# A minibinder against a fimbrial protein from Erwiniaceae

The target is a fimbrial protein from Erwiniaceae, possibly a single domain of it.

Target sequence: MTYSLPGYSLGAGITMLMLFSLNATYAETVPVNFQGTLVEPPSCTISSDQQIDIDFGAQVGVSKVDGVNYIQPVNYQLSCPPGGPGLSLSMMVSGAATAFDASALQTNITDLGIKLLQNGSDLQLNTRFPVDVNTPPVLQAVPVKAPGSTLPEGDFSVIATLLVGYQ

Starting binder sequence: NNYYYPALLVMRNKGGKKKKFKPPLEELKYPKKADNDEEFAEFMKMIAEMRKEAQKELEEEMEEDDQ

Structure prediction before any mutation:
Amino acid sequence: MTYSLPGYSLGAGITMLMLFSLNATYAETVPVNFQGTLVEPPSCTISSDQQIDIDFGAQVGVSKVDGVNYIQPVNYQLSCPPGGPGLSLSMMVSGAATAFDASALQTNITDLGIKLLQNGSDLQLNTRFPVDVNTPPVLQAVPVKAPGSTLPEGDFSVIATLLVGYQ
Amino acid sequence: NNYYYPALLVMRNKGGKKKKFKPPLEELKYPKKADNDEEFAEFMKMIAEMRKEAQKELEEEMEEDDQ
Repeated sequence: MTYSLPGYSLGAGITMLMLFSLNATYAETVPVNFQGTLVEPPSCTISSDQQIDIDFGAQVGVSKVDGVNYIQPVNYQLSCPPGGPGLSLSMMVSGAATAFDASALQTNITDLGIKLLQNGSDLQLNTRFPVDVNTPPVLQAVPVKAPGSTLPEGDFSVIATLLVGYQ
Repeated sequence: NNYYYPALLVMRNKGGKKKKFKPPLEELKYPKKADNDEEFAEFMKMIAEMRKEAQKELEEEMEEDDQ
């Protein structure tokens, strides 16, 4: 019994297919993910440079600080498109309150605060309140002192944050 | 809605300040997004830190004016 194995299952047909190797150079298009939701809230701006300066003047008499004298407007400009996405506009003033008056911002002088008023009433610090963009609240600031205190002479300052958002 | 628009209120007894607080204002130029209470708290913390830095700069200017 002699048997020779035919060693060829012929590969000759396989080499013909290699001649069409595709030089498919894709210009790779980066997948454009601009399909994100385009429903964005209306843009709001608070004054053109995000800073509102309130100047009480250089002649604040320490004995005349009484929560009435030296009242100043907070001159902000609020520009939000009307007819927003149906959300209520809100406002907050963020800052550190004095120990003696929860509506007064703590200055560099311990017994001196700056009280904020919303439409003539005390503004609650660190608390959002609803606003109507068509009738924005009148904001005012007035120096106050701790009851029974005597203020030192000197310059005072405080920085707070006005925050606007939809809720 | 999760966007917030901050601005600085700068209160002082000396007028005529011309300088703006550029580093804090550049960070505040764009609306901030916070999708939950934790992100809002982080945003409020960042705002407090920026306010603190601006307050320090303002107090340094007031000291220079005394000289």

Every statement about binding here rests on a predicted interface, so structures and outcomes alike are computed rather than measured.

## The binder strand and its surroundings

Binder L8 forms backbone hydrogen bonds with target Q50 and I52 and touches target I159, while binder L9 sits among target I52, V93, A160 and L162. Does L8→N/L9→V impair predicted binding?

No; predicted binding is left intact, and the starting design remains the template, the best design so far. Of the old side-chain contacts, only that between position 9 and target I52 survives, but backbone bonds to target I52 and A160 persist. Backbone pairing probably does much of the work here.

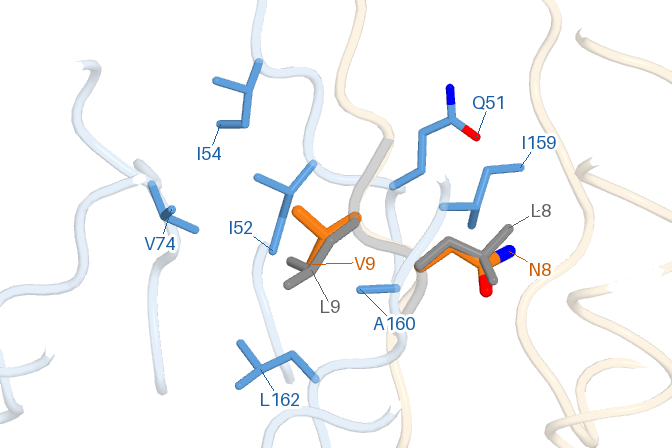
L8→N/L9→V near target I52, I159, A160 and L162, with old side chains in gray, new ones in orange and target residues in blue. Dashes in these pictures mark polar contacts in a single prediction; a bond that most other predictions lack is treated as absent in the text.

Binder Y5 lies against target S43, C44 and V164 and bonds to the target backbone at P42 and V164. On the binder helix, R51 touches target I159 and A160 and hydrogen-bonds to target T161. Which direction does predicted binding move with Y5→K/R51→K?

Sharply downward, so the template stays. Binder K5 has no lasting target contact, even through its backbone, while K51 bonds to target S94 and touches target A160 and T161. A loosened strand end may contribute, but this variant cannot separate the two substitutions.

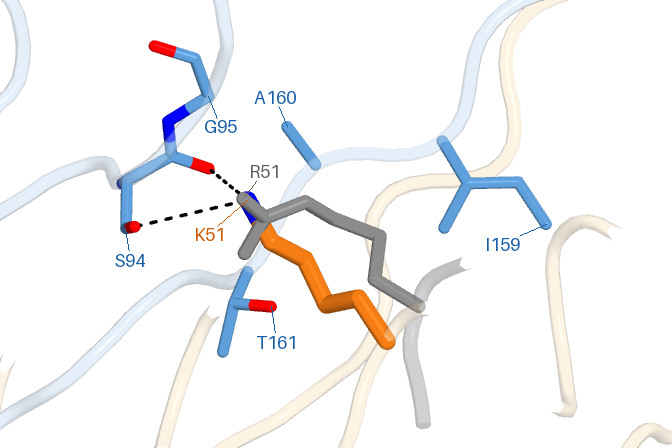
R51→K beside target S94, I159, A160 and T161.

Y5→V replaces the same binder ring, beside target S43, C44 and V164, with a small branched side chain. Is its effect on predicted affinity positive, negative, or null?

Essentially null, and the template is unchanged. Binder V5 touches target C44 and I46 and keeps the backbone bond to target V164. The ring seems dispensable provided its replacement supplies some nonpolar contact and the strand stays paired.

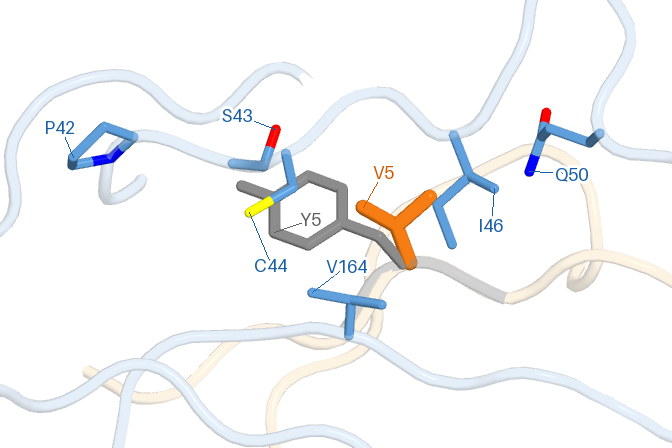
Y5→V among target S43, C44, I46 and V164.

Binder Y4 hydrogen-bonds to target R128 and touches target L163, while binder P6 only grazes the target. What does Y4→W/P6→A do to predicted affinity?

It raises it, and this variant becomes the template. Binder W4 spreads across target R128, L163, V164, G165 and Q167, while A6 makes as little contact as proline did. The larger ring may help, or alanine may suit the strand better by restoring a backbone NH and removing proline's constraint. Neither is tested alone.

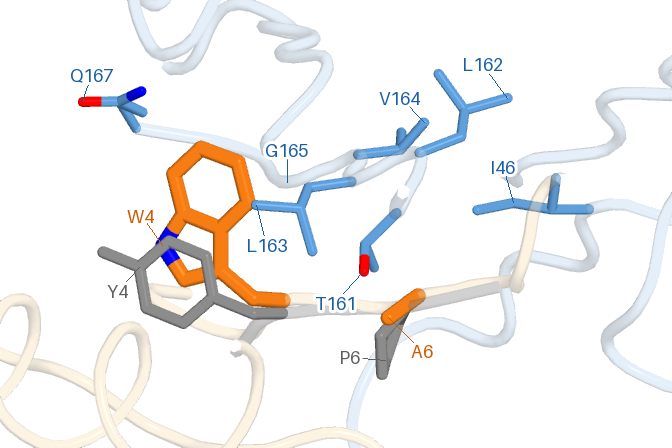
Y4→W/P6→A near target I46, L163, V164, G165 and Q167.

Binder M11 reaches into a hydrophobic pocket formed by target I54, F56, L105, I114 and V158. Does M11→L weaken modelled binding?

No; modelled binding is about the same, and the template keeps methionine. Leucine loses target L105 and I114 but retains the other pocket contacts and the backbone bond to target V158. The pocket apparently tolerates a nonpolar side chain with less reach.

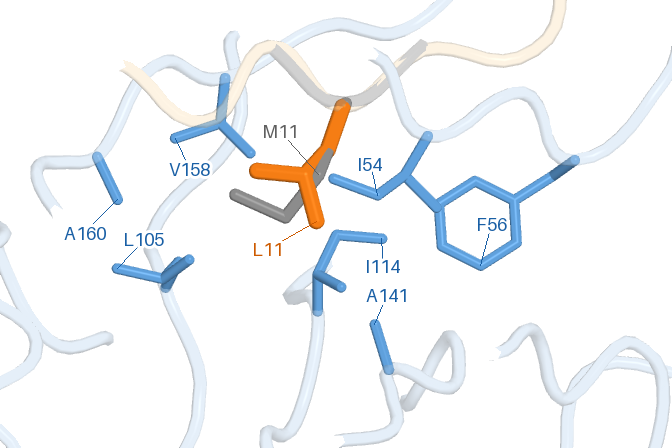
M11→L among target I54, F56, L105, I114 and V158.

## The helix face and the loops

In the template, binder R51 hydrogen-bonds to target S94 and rests against target G95, I159 and A160. Which way does computed binding move with R51→Y?

Far downward, and the substitution is dropped. Tyrosine keeps only the contact with target I159. A rigid ring probably cannot follow arginine's path across the nonpolar surface to a polar partner beyond it.

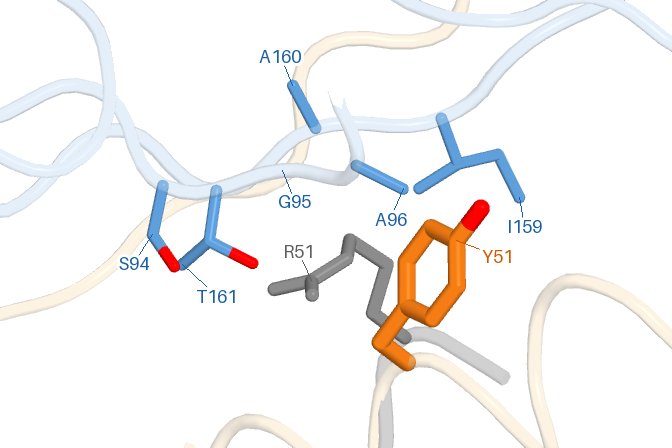
R51→Y beside target S94, G95, I159 and A160.

Binder K17 lies in a loop and has no persistent contact with the target. Is the predicted effect of K17→Q on affinity positive, negative, or null?

Null, so the template keeps lysine. Glutamine just brushes target A58, and the neighboring binder loop gains contacts with target D55, G57 and A58. These bring no evident benefit, perhaps because the loop is flexible.

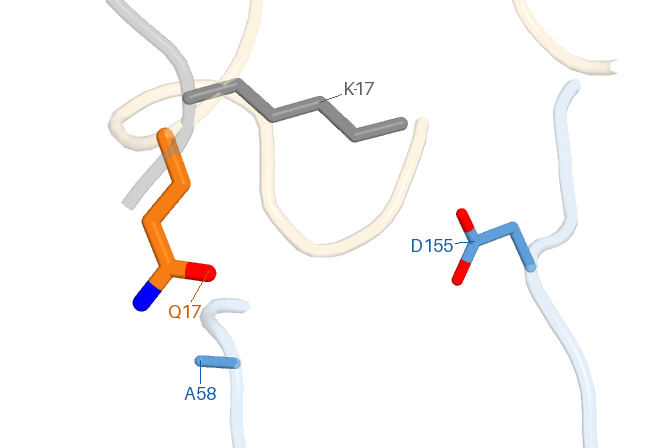
K17→Q near target A58 and D155.

Within the binder helix, M44 touches target M92 and L163, and I47 touches target T161 and L163. What does M44→H/I47→P do to expected affinity?

It lowers it greatly, and neither substitution is kept. Binder H44 still touches target M92 and adds a hydrogen bond to target S94, while P47 retains isoleucine's partners. These local contacts hardly explain the drop. Proline, which lacks the NH needed for helical hydrogen bonding, is a plausible cause, though histidine may also contribute.

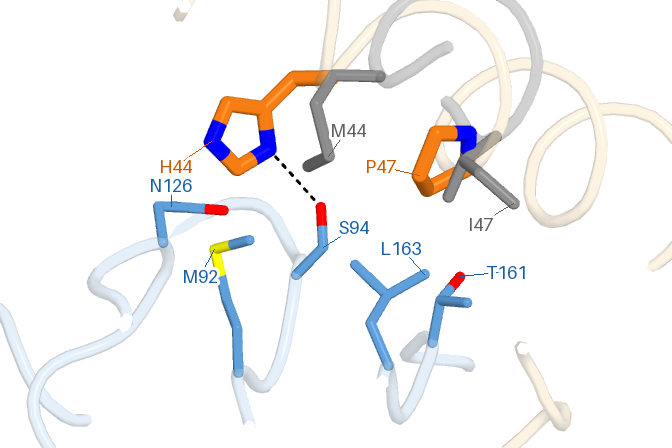
M44→H/I47→P beside target M92, S94, T161 and L163.

Binder W4 covers the patch around target R128 and L163, and the backbone of binder K14 bonds to target D55. Does W4→Y/K14→G impair predicted binding?

No; it is predicted to hold steady, and the template stands. Binder Y4 touches target L163 and G165 and regains its hydrogen bond to target R128. Binder G14 keeps the bond to target D55 and adds backbone pairing with target G57. This hints that the earlier gain owed something to P6→A, although glycine could be offsetting the loss of tryptophan.

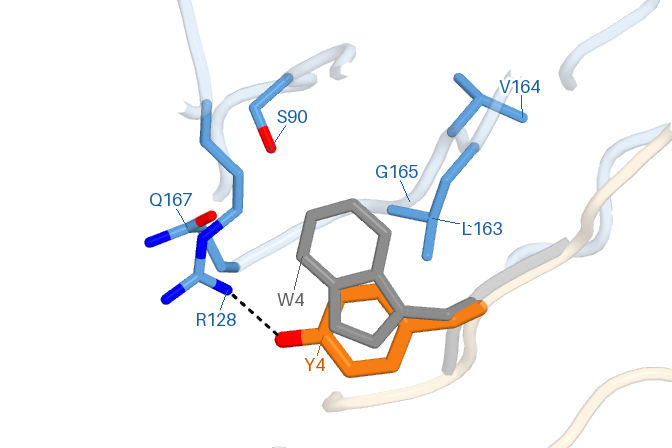
W4→Y near target R128, L163, G165 and Q167.

## Along the helix

Binder F43 leans on target L163, and binder D66 lies near the like charge of target D155. Which direction does modelled binding move with F43→N/D66→L?

Nowhere; it stays about flat, and the template is retained. Neither new side chain settles against the target. Both positions may matter little, or relief of charge repulsion may balance the lost aromatic contact.

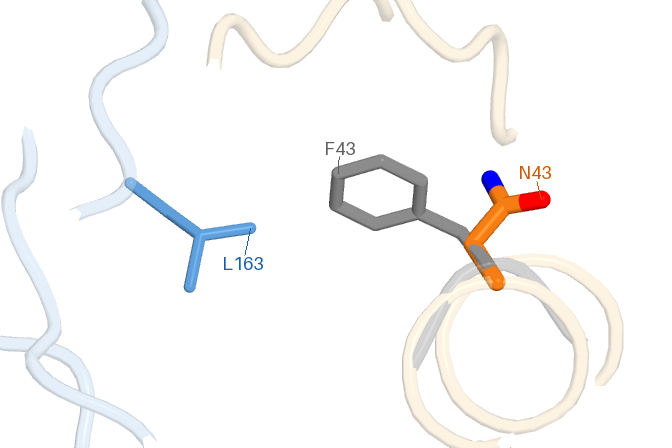
F43→N beside target L163.

R51→K, now on its own, keeps the positive charge where the binder's arginine meets target S94, G95, I159 and A160. Is its effect on computed affinity positive, negative, or null?

Negative, so arginine stays. Lysine bonds to the backbone of target S94 and touches target I159 and A160, but loses target G95. Charge alone seems insufficient: arginine's longer reach and flat, hydrogen-bonding tip probably fit better than either lysine or tyrosine.

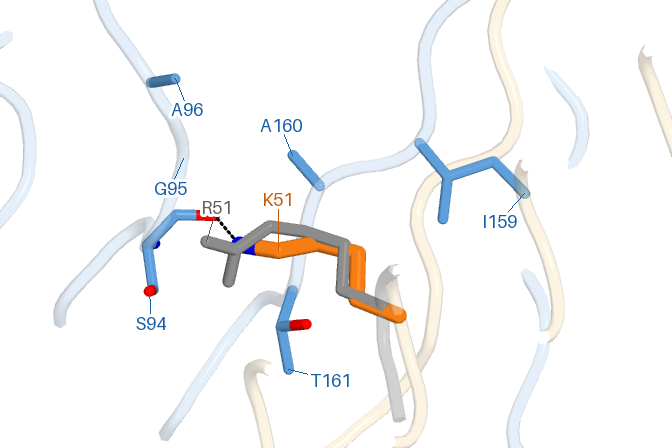
R51→K near target S94, G95, I159 and A160.

Binder I47 sits against target T161 and L163. What does I47→L do to predicted affinity?

It raises it, and the variant becomes the template. Leucine touches the same target residues, so its partners alone do not explain the gain. Elsewhere, binder R51 adds close contact with target S94, and binder N13 bonds to target D155. Leucine favors helices more than isoleucine does, and far more than proline, so it may seat this helix better.

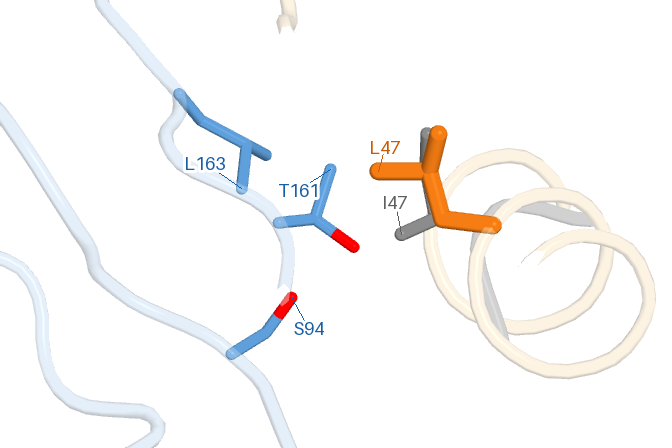
I47→L beside target S94, T161 and L163.

## The strand and its adjoining loops

Binder Y3 only skims target V164, G165 and Y166. Binder R12 pairs with the backbone of target I54 and F56 and touches target S157. Does Y3→M/R12→H impair modelled binding?

Yes, modelled binding is impaired, and the variant is set aside. Binder M3 remains peripheral, while H12 keeps the pairing but touches target D55 instead of S157. Binder N13 also loses its bond to target D155, though it gains backbone bonds nearby. This rearrangement may be responsible, but neither substitution is isolated.

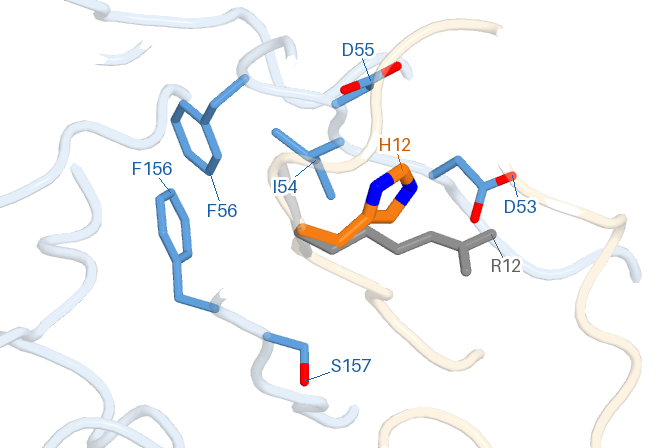
R12→H among target I54, D55, F56 and S157.

Binder M11 now contacts target I54, L105, I114 and V158. Binder K14 bonds through its backbone to target D55, touches target A58 and forms a salt bridge with target D155. Which way does predicted binding move with M11→I/K14→G?

It stays roughly level, leaving the template as it is. Isoleucine trades target L105 for F56, and glycine gives up lysine's side-chain contacts while pairing with target G57. The pocket again seems tolerant of nonpolar alternatives, and the salt bridge looks dispensable in this combination.

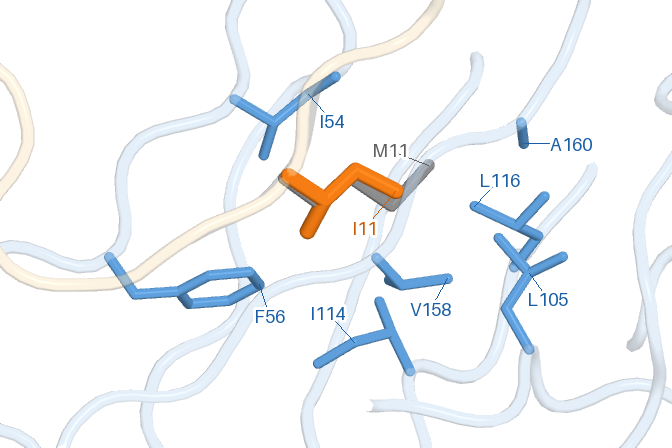
M11→I among target I54, F56, L105, I114 and V158.

## The connecting loop and the helix

Binder K33, in the loop leading to the helix, has no stable contact with the target. Is the expected effect of K33→P on affinity positive, negative, or null?

Negative, and lysine is retained. Proline does not engage the target either, and the small shifts around target A58 offer no clear explanation. It may restrict the loop that positions the helix relative to the strand.

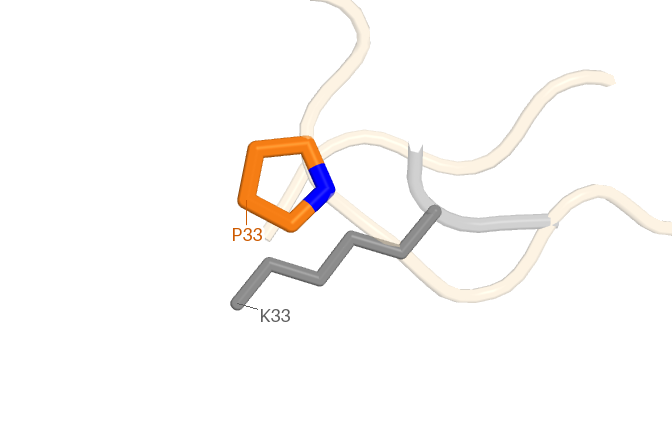
K33→P, with the old binder laid onto the new pose and no target residue close enough to be drawn.

Binder F40 rests against target M92, R128 and L163, while binder Q55 hydrogen-bonds to target S157 and the backbone of target I159. What does F40→Y/Q55→V do to computed affinity?

It lowers it, so the template stands. Binder Y40 makes only glancing contact with target M92, and V55 touches target I159 without glutamine's hydrogen bonds. Either loss could loosen the helix's hold, and their shares are unknown.

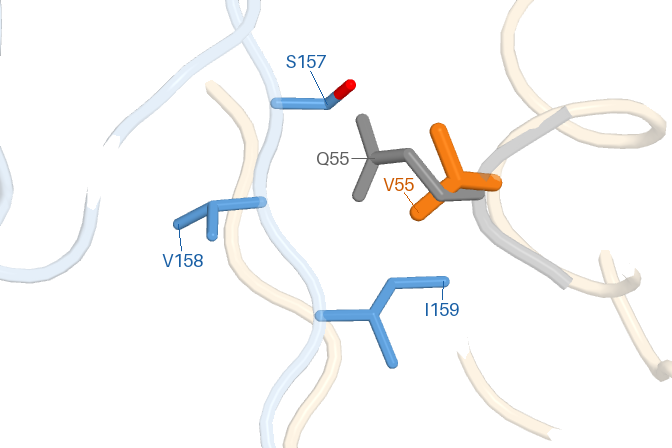
Q55→V beside target S157, V158 and I159.

## The whole interface

The best design carries Y4→W/P6→A/I47→L and is predicted to bind far better than the start, with a confidently modelled interface.

Final binder sequence: NNYWYAALLVMRNKGGKKKKFKPPLEELKYPKKADNDEEFAEFMKMLAEMRKEAQKELEEEMEEDDQ

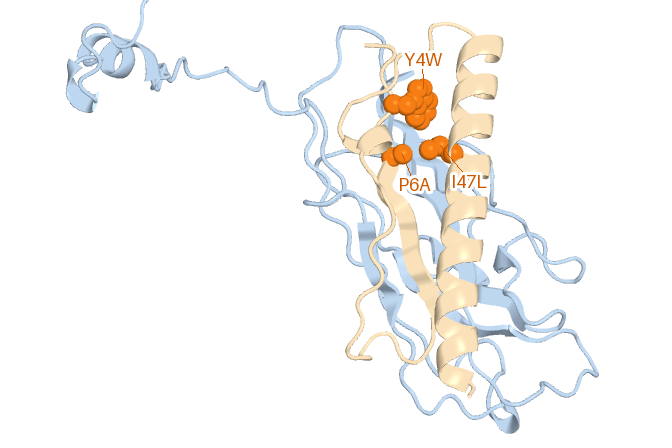
The whole final complex, with the target in pale blue, the binder in pale orange and side chains that differ from the start as orange spheres.

The predictions favor a binder strand, positions 5 to 12, whose backbone pairs with target Q50 to F56 on one side and target V158 to V164 on the other. Its inward-facing positions suit nonpolar or aromatic side chains, with some freedom in size: tyrosine or valine at 5, leucine or valine at 9, and methionine, leucine or isoleucine at 11. An aromatic residue at binder position 4, together with alanine at 6, is also favored.

On the binder helix, the clearest predicted preferences are leucine at 47, against target T161 and L163, and arginine at 51, reaching across target I159 and A160 to S94. Binder F40, M44, Q55 and the strand's R12 are worth keeping, though the evidence comes only from paired substitutions. Binder positions 14, 17, 43 and 66 tolerate the changes tried.

The predictions disfavor lysine or tyrosine at binder position 51, and proline at 33 even though it lies off the interface. With less certainty, they also argue against lysine at 5 and proline within the helix at 47.